Refining a nanobody against CutA1

The target is the CutA1 divalent ion tolerance protein from Pseudomonadota.

Target sequence: MKNQSPIIENSDAILVLTNLPDQHSAANIARELISRKLAACVNLLAPCQSVYQWQGKMETATEIPLLIKTTSLRYPQLEQVIRELHPYELPEIIHVPVTGGLPAYLTWLHEETRD

Starting nanobody: EVQLVESGGGLVQPGRSLTLSCAASGFTVSTRKMGWYRQAPGKQRELVAAIEGGTAAYADSVKGRFTISRDNAKNSIYLQMNSLRPEDTALYYCARFPIVADSSDGVWGQGTQVTVSS

In silico complex, binder last:
């Protein structure tokens, strides 16, 4: 069944995206995730403008995106920590798989997300 | 009309305790995420504690010393602050968190001052 490199098929690295309303809350969540080894790295990106409909109304908000590098194994705890600390009741928390990358970087990512 | 009214702040010596109260009107606290923020002079407002459903969360700087709680019958939340330190000196705000990135859904109280000084 293995048609791919075992390292790539055994990789459980993921990118998690969430948005925060300000720099302080973004930095707080980032530090918490790193200190608990729930993420290997968190990028605080440049502010973005979020546009969406909420209860039938067009809304616009300025938010700070977080790009979070972690593993599927750590994701349930990571999601819970974000939900607890996030200043929204329904925060955007989504993830995508990392389908490849520099092997040394991916090894480091796994090492930093282990207890 | 949605209102949050904080009380219980004051001047205390290091190592002592205070309990902050927040009475809510215009909505039911048990159906919303509620919390406490603080702002020290010259610093940005920071999360201290939050409560949603049966789950509480704390900033690292207050874990083990502060406890957030909710009394649904009184439509209120509380912050028990033990082992107070000078760095806990701040204006403490009760908050109802917004549901999404819509600031009009979030509500702040006026704040209650806590000063920890010998």
């Amino acid at each position: 069944m293995k048609n791919q490199s075992p390292i790539i098929e055994n990789s459980d690295a993921i990118l998690v995206l969430t948005n925060l309303p300000d720099q302080h809350s973004a930095a707080n969540i980032a530090r918490e995730l790193i200190s608990r080894k729930l993420a290997a790295c968190v990028n605080l990106l440049a502010p973005c403008q979020s546009v969406y409909q909420w209860q039938g109304k067009m809304e616009t908000a300025t938010e700070i995106p977080l790009l979070i590098k972690t593993t599927s194994l750590r994701y349930p705890q990571l999601e819970q920590v974000i939900r607890e600390l996030h200043p929204y009741e329904l925060p955007e928390i989504i993830h995508v798989p990392v389908t490849g990358g520099l092997p040394a970087y991916l090894t480091w990512l796994h090492e930093e997300t282990r207890d | 009309e949605v209102q949050l009214v904080e009380s219980g702040g004051g001047l205390v010596q290091p190592g002592r305790s205070l309990t902050l109260s927040c009475a809510a009107s215009g909505f039911t606290v048990s159906t919303r995420k509620m919390g406490w923020y603080r702002q020290a002079p010259g610093k940005q407002r920071e999360l201290v504690a939050a409560i949603e459903g049966g789950t509480a969360a704390y900033a690292d700087s207050v874990k083990g010393r502060f406890t957030i709680s909710r009394d649904n019958a009184k439509n209120s939340i509380y912050l028990q602050m033990n082992s107070l330190r000078p760095e806990d000196t701040a204006l403490y705000y009760c908050a109802r968190f917004p549901i999404v990135a819509d600031s009009s859904d979030g509500v702040w109280g006026q704040g209650t001052q806590v000063t920890v000084s010998s």

All structures and effects on binding here are a prediction model's plausible guesses, not measurements.

Round 1 makes the replacements Y58Q in CDR2 and A101D in CDR3 of the starting nanobody, our first reference (both chains are numbered sequentially). Y58 grazes target L85, while A101 rests against target E63 and Y88 and hydrogen-bonds through its backbone to Y52. The pair is predicted to be severely damaging and is dropped. No reliable pose emerges, though an aspartate beside target E63 could plausibly be repelled.

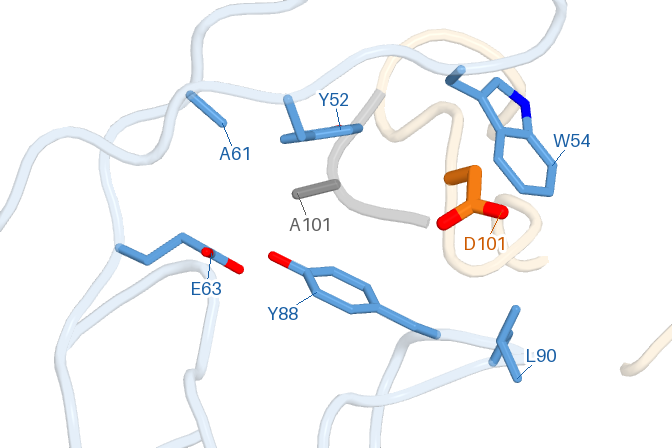
A101D overlaid on the reference pose, with the old side chain gray, the new one orange, and target residues including Y52, E63 and Y88 blue. These views use one predicted model apiece and draw its polar contacts as dashes; the text counts only contacts that most of the models share.

Round 2 tries K33Y in CDR1 and I99Y in CDR3. K33 hydrogen-bonds to the backbone of target R83 and H86 and contacts E89. I99 lies against target W54 and E89, pairing backbone to backbone with E89 and L90. The variant is far inferior by the score and cannot be placed with confidence. Losing the lysine's bonds may be responsible, but neither replacement is tested alone.

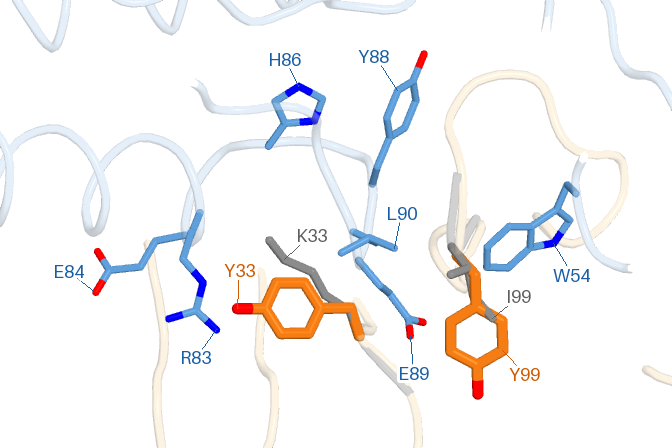
K33Y and I99Y overlaid on the reference pose, near target W54, R83, H86 and E89.

Round 3 combines E52R in CDR2 with F97L and I99R in CDR3. E52 sits near the similarly charged target E89, F97 leans on target P87, and I99 meets target W54 and E89. The set is predicted to be damaging and is not kept. L97 and R99 preserve the old contacts and R52 only brushes target E89, so the contacts offer no clear explanation.

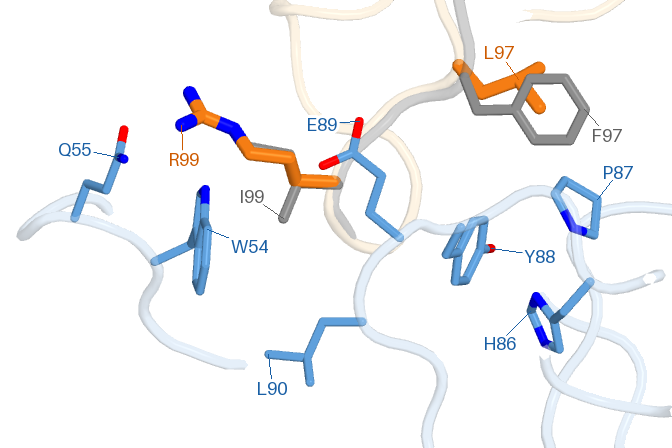
I99R and F97L beside target W54, P87 and E89.

Round 4 pairs I99Y with V100L. Both old residues touch target W54, and V100 also lies against target Y52 and L90. The pair is predicted to be tolerated, scoring about the same, so the reference stays. Y99 keeps its backbone bonds and adds packing against target L90, while L100 retains the valine's partners. This patch seems to accept larger hydrophobic residues, which casts suspicion on K33Y in round 2.

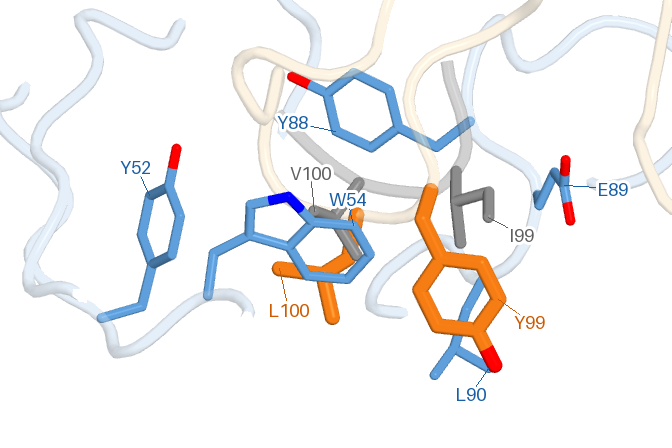
I99Y and V100L with target Y52, W54 and L90.

Round 5 introduces F97M, I99Y and D102N, all in CDR3. F97 contacts target P87, I99 contacts target W54 and E89, and D102 hardly reaches target Y52 and E59. The variant is superior by the score and becomes the reference. M97 stays on target P87 and Y99 adds packing on L90. N102 settles against target P21, A61 and Y88, with hydrogen bonds to Y88 and the T62 backbone, and binder S104 now bonds to target E59. Shedding a negative charge may let the loop approach this acidic surface, although the three replacements share the credit.

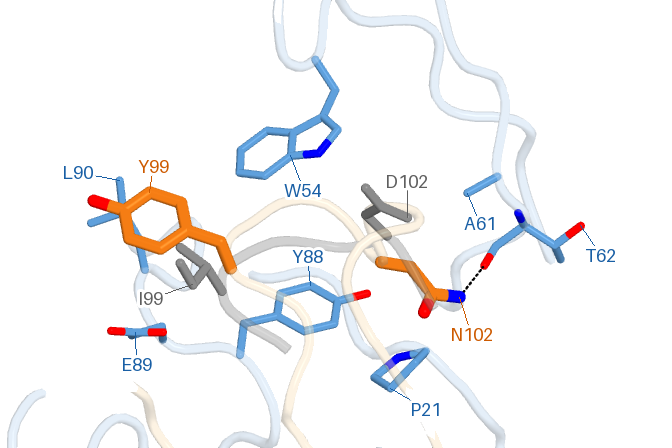
I99Y and D102N among target P21, W54, A61, T62 and Y88.

Round 6 tests A101N and S103K in CDR3, where A101 touches target Y52 and S103 touches target W54. The result is inferior by the score and is set aside. N101 bonds to target E63 and K103 reaches target Y52, T60 and A61, but binder S104 loses its bonds to target E59. The rearranged loop may give up more than it gains.

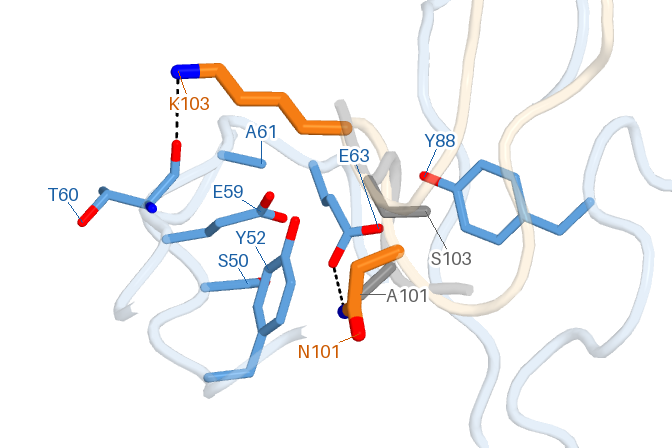
A101N and S103K near target Y52, E59, T60 and E63.

Round 7 makes E52A and A57V in CDR2, plus N102Y. E52 is near target E89, A57 touches target E84, and N102 bonds to target T62 and Y88. The combination is predicted to be strongly damaging and is discarded. A52 has no stable contact and V57 adds target L85. Y102 keeps the asparagine's packing partners but trades its hydrogen bonds for one to target Y52, so the ring may fit this polar niche poorly.

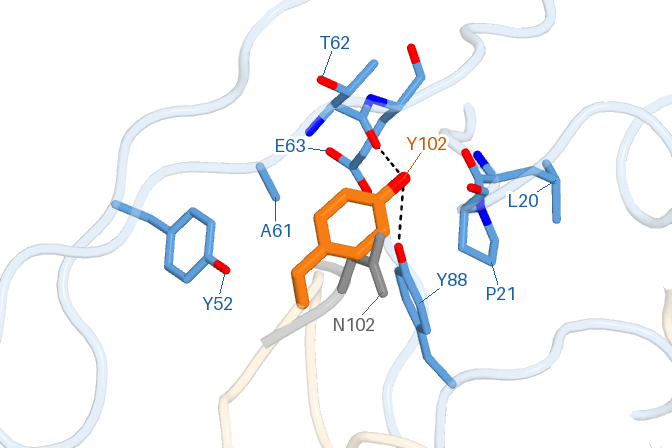
N102Y with target P21, Y52, A61, T62 and Y88.

Round 8 brings A101H and S104G, at CDR3 positions that hydrogen-bond to target Y52 and E59, respectively. They are predicted to be tolerated, with no clear gain, and the reference is unchanged. Both backbone bonds survive, and H101 adds contacts with target E63 and E92, perhaps offsetting the lost serine side-chain bond.

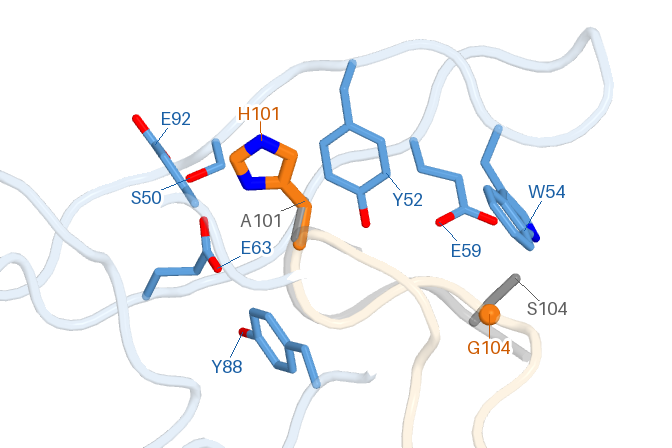
A101H and S104G beside target Y52, E59, E63 and E92.

Round 9 tries S103F and S104M, replacing serines that contact target W54 and E59. The variant is far inferior by the score and is dropped. F103 finds no lasting partner, and M104 leaves target E59 for Y52 and W54. Binder V100 loses target W54 and binder A101 its bond to target Y52, suggesting that the added bulk displaces neighbors in the loop.

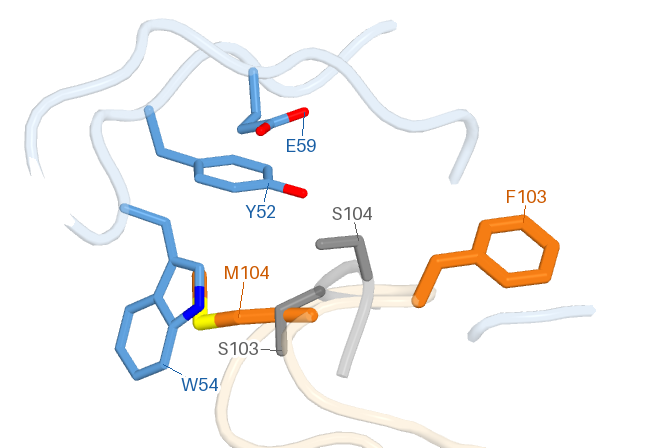
S104M and S103F with target Y52, W54 and E59.

Round 10 combines T31E in CDR1 with A101F and N102R. T31 skims target E89, A101 bonds to target Y52, and N102 nestles among target P21, A61, T62 and Y88. The set is predicted to be damaging, so the reference holds. E31 remains peripheral and F101 lies against target Y52. R102 takes over the bond to that tyrosine but keeps only target A61 of its former partners, a plausible source of the loss.

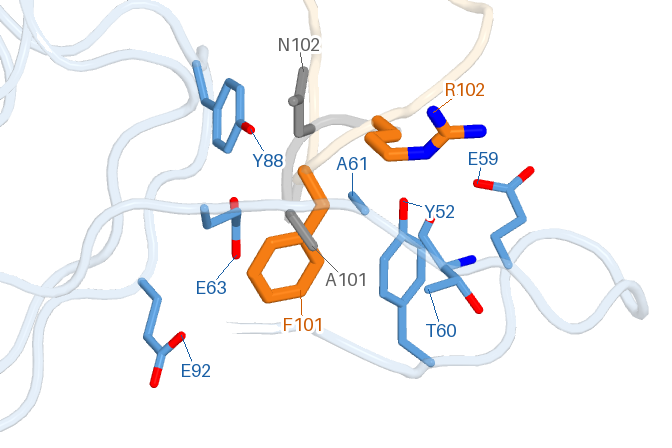
N102R and A101F near target Y52, A61 and Y88.

Round 11 makes E52K and A59Y in CDR2. E52 lies near the acidic target E89, and A59 has no consistent contact. The pair is predicted to be advantageous and gives the new reference. K52 forms a salt bridge with target E89. Y59 lies across the target's helical residues N28, E32 and L85 and hydrogen-bonds to the L85 backbone. Relief of repulsion, the newly covered surface, or both could account for the gain.

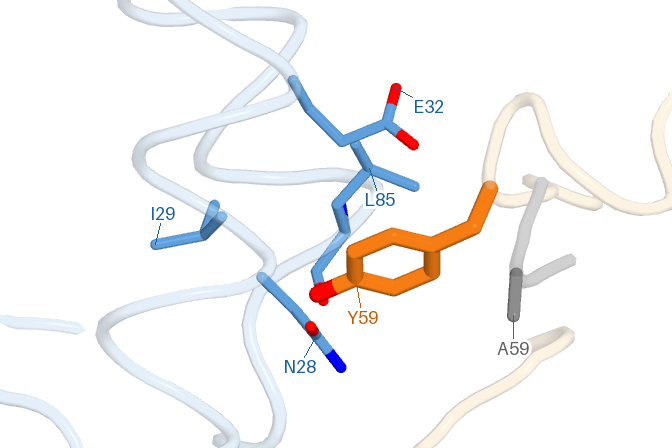
A59Y against target N28, I29, E32 and L85.

Round 12 tests Y59A with N102G. Y59 covers the helical patch, while N102 contacts target P21 and Y88. The variant is far inferior by the score and is not retained. A59 scarcely reaches target N28, G102 makes only a backbone bond to target Y52, and binder R32 loses its salt bridge to target E89. Trimming both side chains probably removes support at two separate sites.

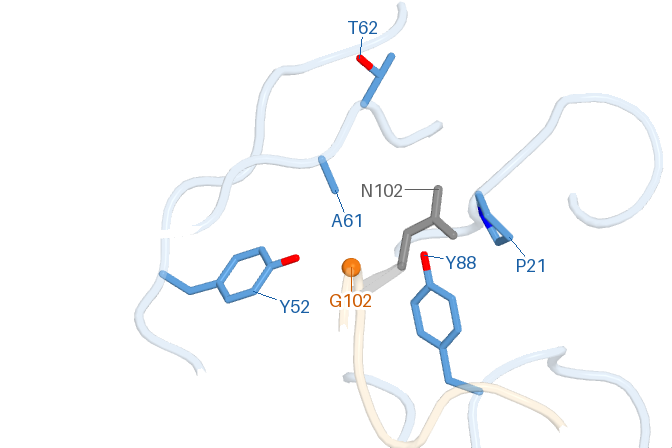
N102G with target P21, Y52 and Y88.

Round 13 pairs Y59A with P98N in CDR3. Y59 lies on the target helices, and P98 touches target Y88 and pairs with the E89 backbone. This is predicted to be severely damaging, and the reference stands. N98 keeps the proline's contacts, whereas A59 loses the tyrosine's. That points toward the missing ring, though proline's rigidity may also matter.

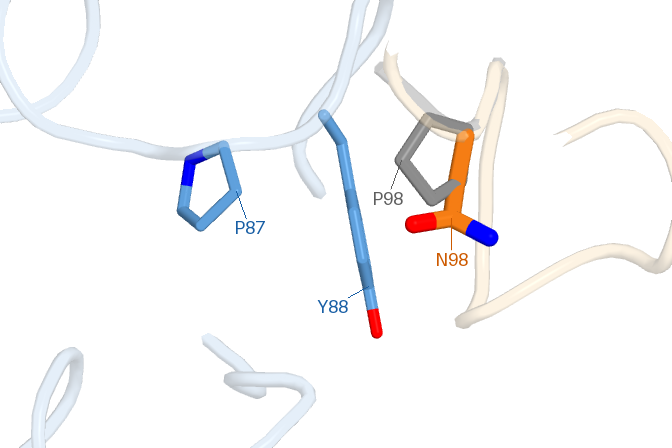
P98N beside target P87 and Y88.

Round 14 makes T31K and K33W. T31 grazes target E89, and K33 bonds to the backbone of target R83, H86 and Y88. The variant is inferior by the score and is left behind. K31 stays marginal, and W33 rests on target Y88 and E89 without those side-chain bonds. An aromatic ring likely cannot stand in for an amino group that serves several backbone carbonyls.

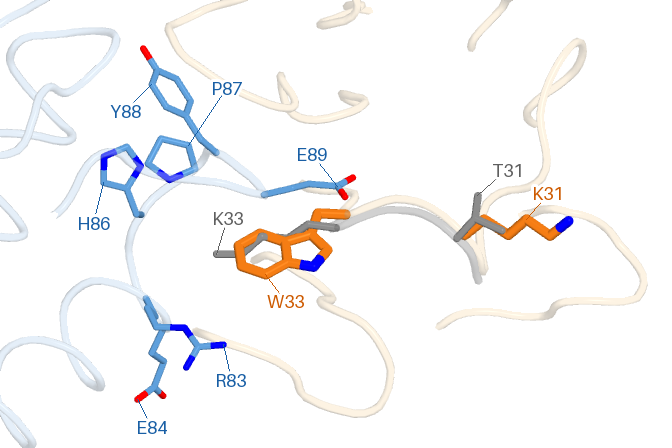
K33W and T31K near target R83, H86, Y88 and E89.

Round 15 introduces K52N and Y99I. K52 forms a salt bridge with target E89, and Y99 lies against target W54, E89 and L90. The pair is predicted to be advantageous and is carried forward as the reference. N52 only brushes target E89, while I99 keeps the backbone pairing. Binder V100 regains target Y52, and binder A101 regains target E63 and Y88. CDR3 may sit better, but other contacts vanish, so the reason is uncertain. The salt bridge from position 52 appears dispensable.

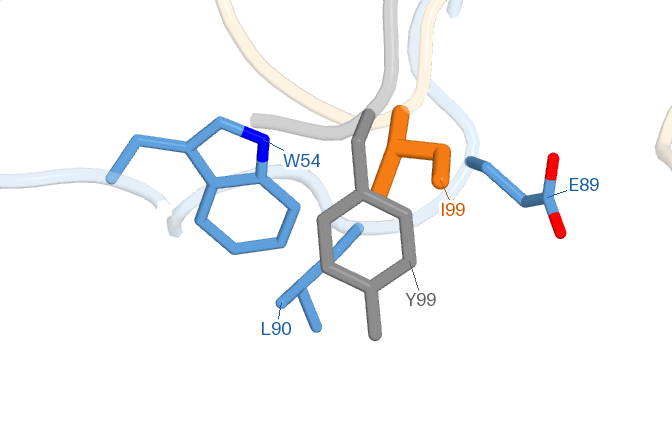
Y99I with target W54, E89 and L90.

Round 16 tries Y59D and S103A. Y59 now covers target N28, I29, E32 and L85, while S103 hardly meets target W54. The result is inferior by the score and is not adopted. A103 stays peripheral, and D59 abandons the patch for a hydrogen bond to target H24. A short acid probably suits neither the nonpolar side chains there nor target E32.

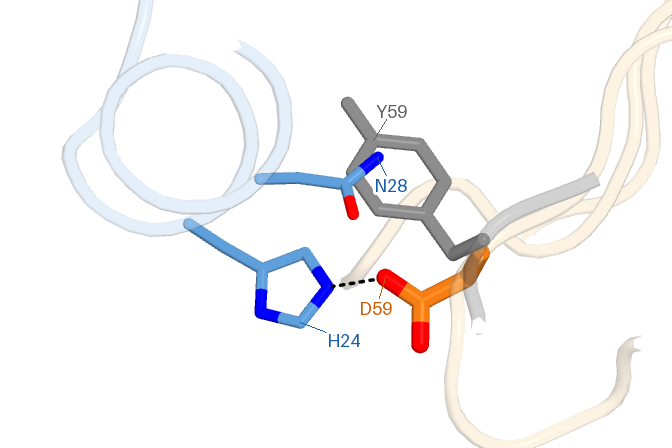
Y59D near target H24 and N28, with the reference overlaid on the new pose.

Round 17 combines Y59L with I99D. Y59 spans the helical patch, and I99 sits against target W54 and E89. The pair is predicted to be strongly damaging and is discarded. L59 merely skims target N28, hinting that hydrophobicity alone is not enough. D99 keeps the old contacts but puts a negative charge beside target E89, which may add to the cost.

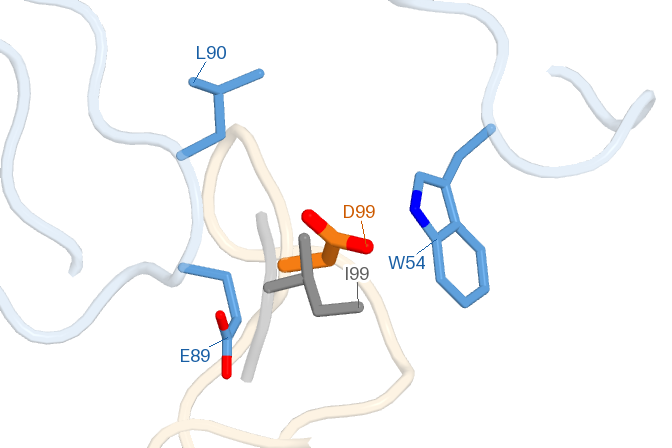
I99D beside target W54, E89 and L90.

Round 18 makes R32F in CDR1, with A57T and Y59K. R32 forms a salt bridge with target E89, A57 touches target E84, and Y59 lies on the target helices. The variant is far inferior by the score, leaving the reference in place. With no trustworthy pose, losing both the salt bridge and the ring is only a possible explanation.

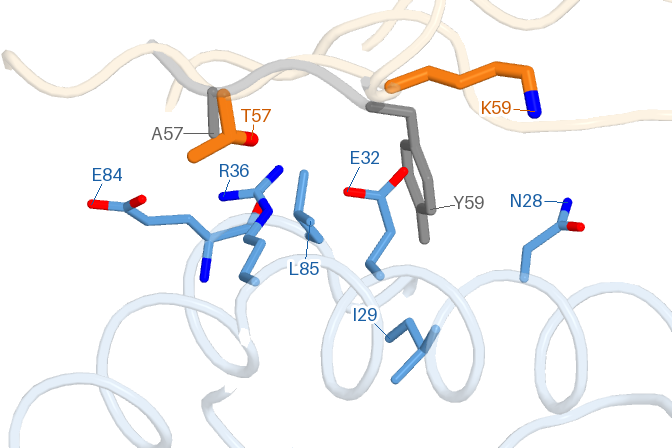
Y59K and A57T overlaid on the reference pose, near target N28, E32, E84 and L85.

The best design overall is the reference from round 15. It carries E52N, A59Y, F97M and D102N, has a confidently predicted interface, and is far superior to the start by the score.

Final nanobody: EVQLVESGGGLVQPGRSLTLSCAASGFTVSTRKMGWYRQAPGKQRELVAAINGGTAAYYDSVKGRFTISRDNAKNSIYLQMNSLRPEDTALYYCARMPIVANSSDGVWGQGTQVTVSS

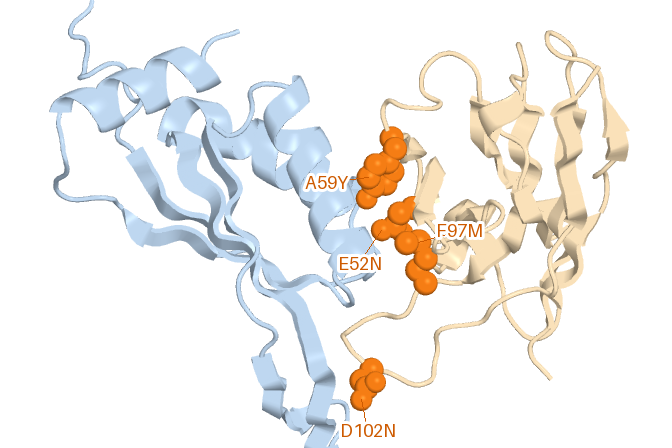
The whole final complex, with the target pale blue, the binder pale orange, and side chains that differ from the start as orange spheres.

The predictions favor a binder centered on the target loop from H86 to L90. Binder R32 offers a positive charge to target E89, binder K33 donates hydrogen bonds to the target backbone, and binder P98 and I99 pair with that backbone directly. Hydrophobic side chains suit binder position 97, on target P87, and positions 99 and 100, around target W54.

On either side, the predictions favor a tyrosine at binder position 59 to cover the target helices, and a compact, neutral, polar asparagine at 102. A neutral residue also serves at binder position 52, and alanine suffices at 101, where histidine is tolerated.

They disfavor aromatics at binder position 33, charges at 99, an acid at 101, loss of the tyrosine at 59, glycine or large residues at 102, and bulk at 103 and 104. Because every round changes several residues together, each of these preferences remains an inference, with the tyrosine at 59 the most consistently supported.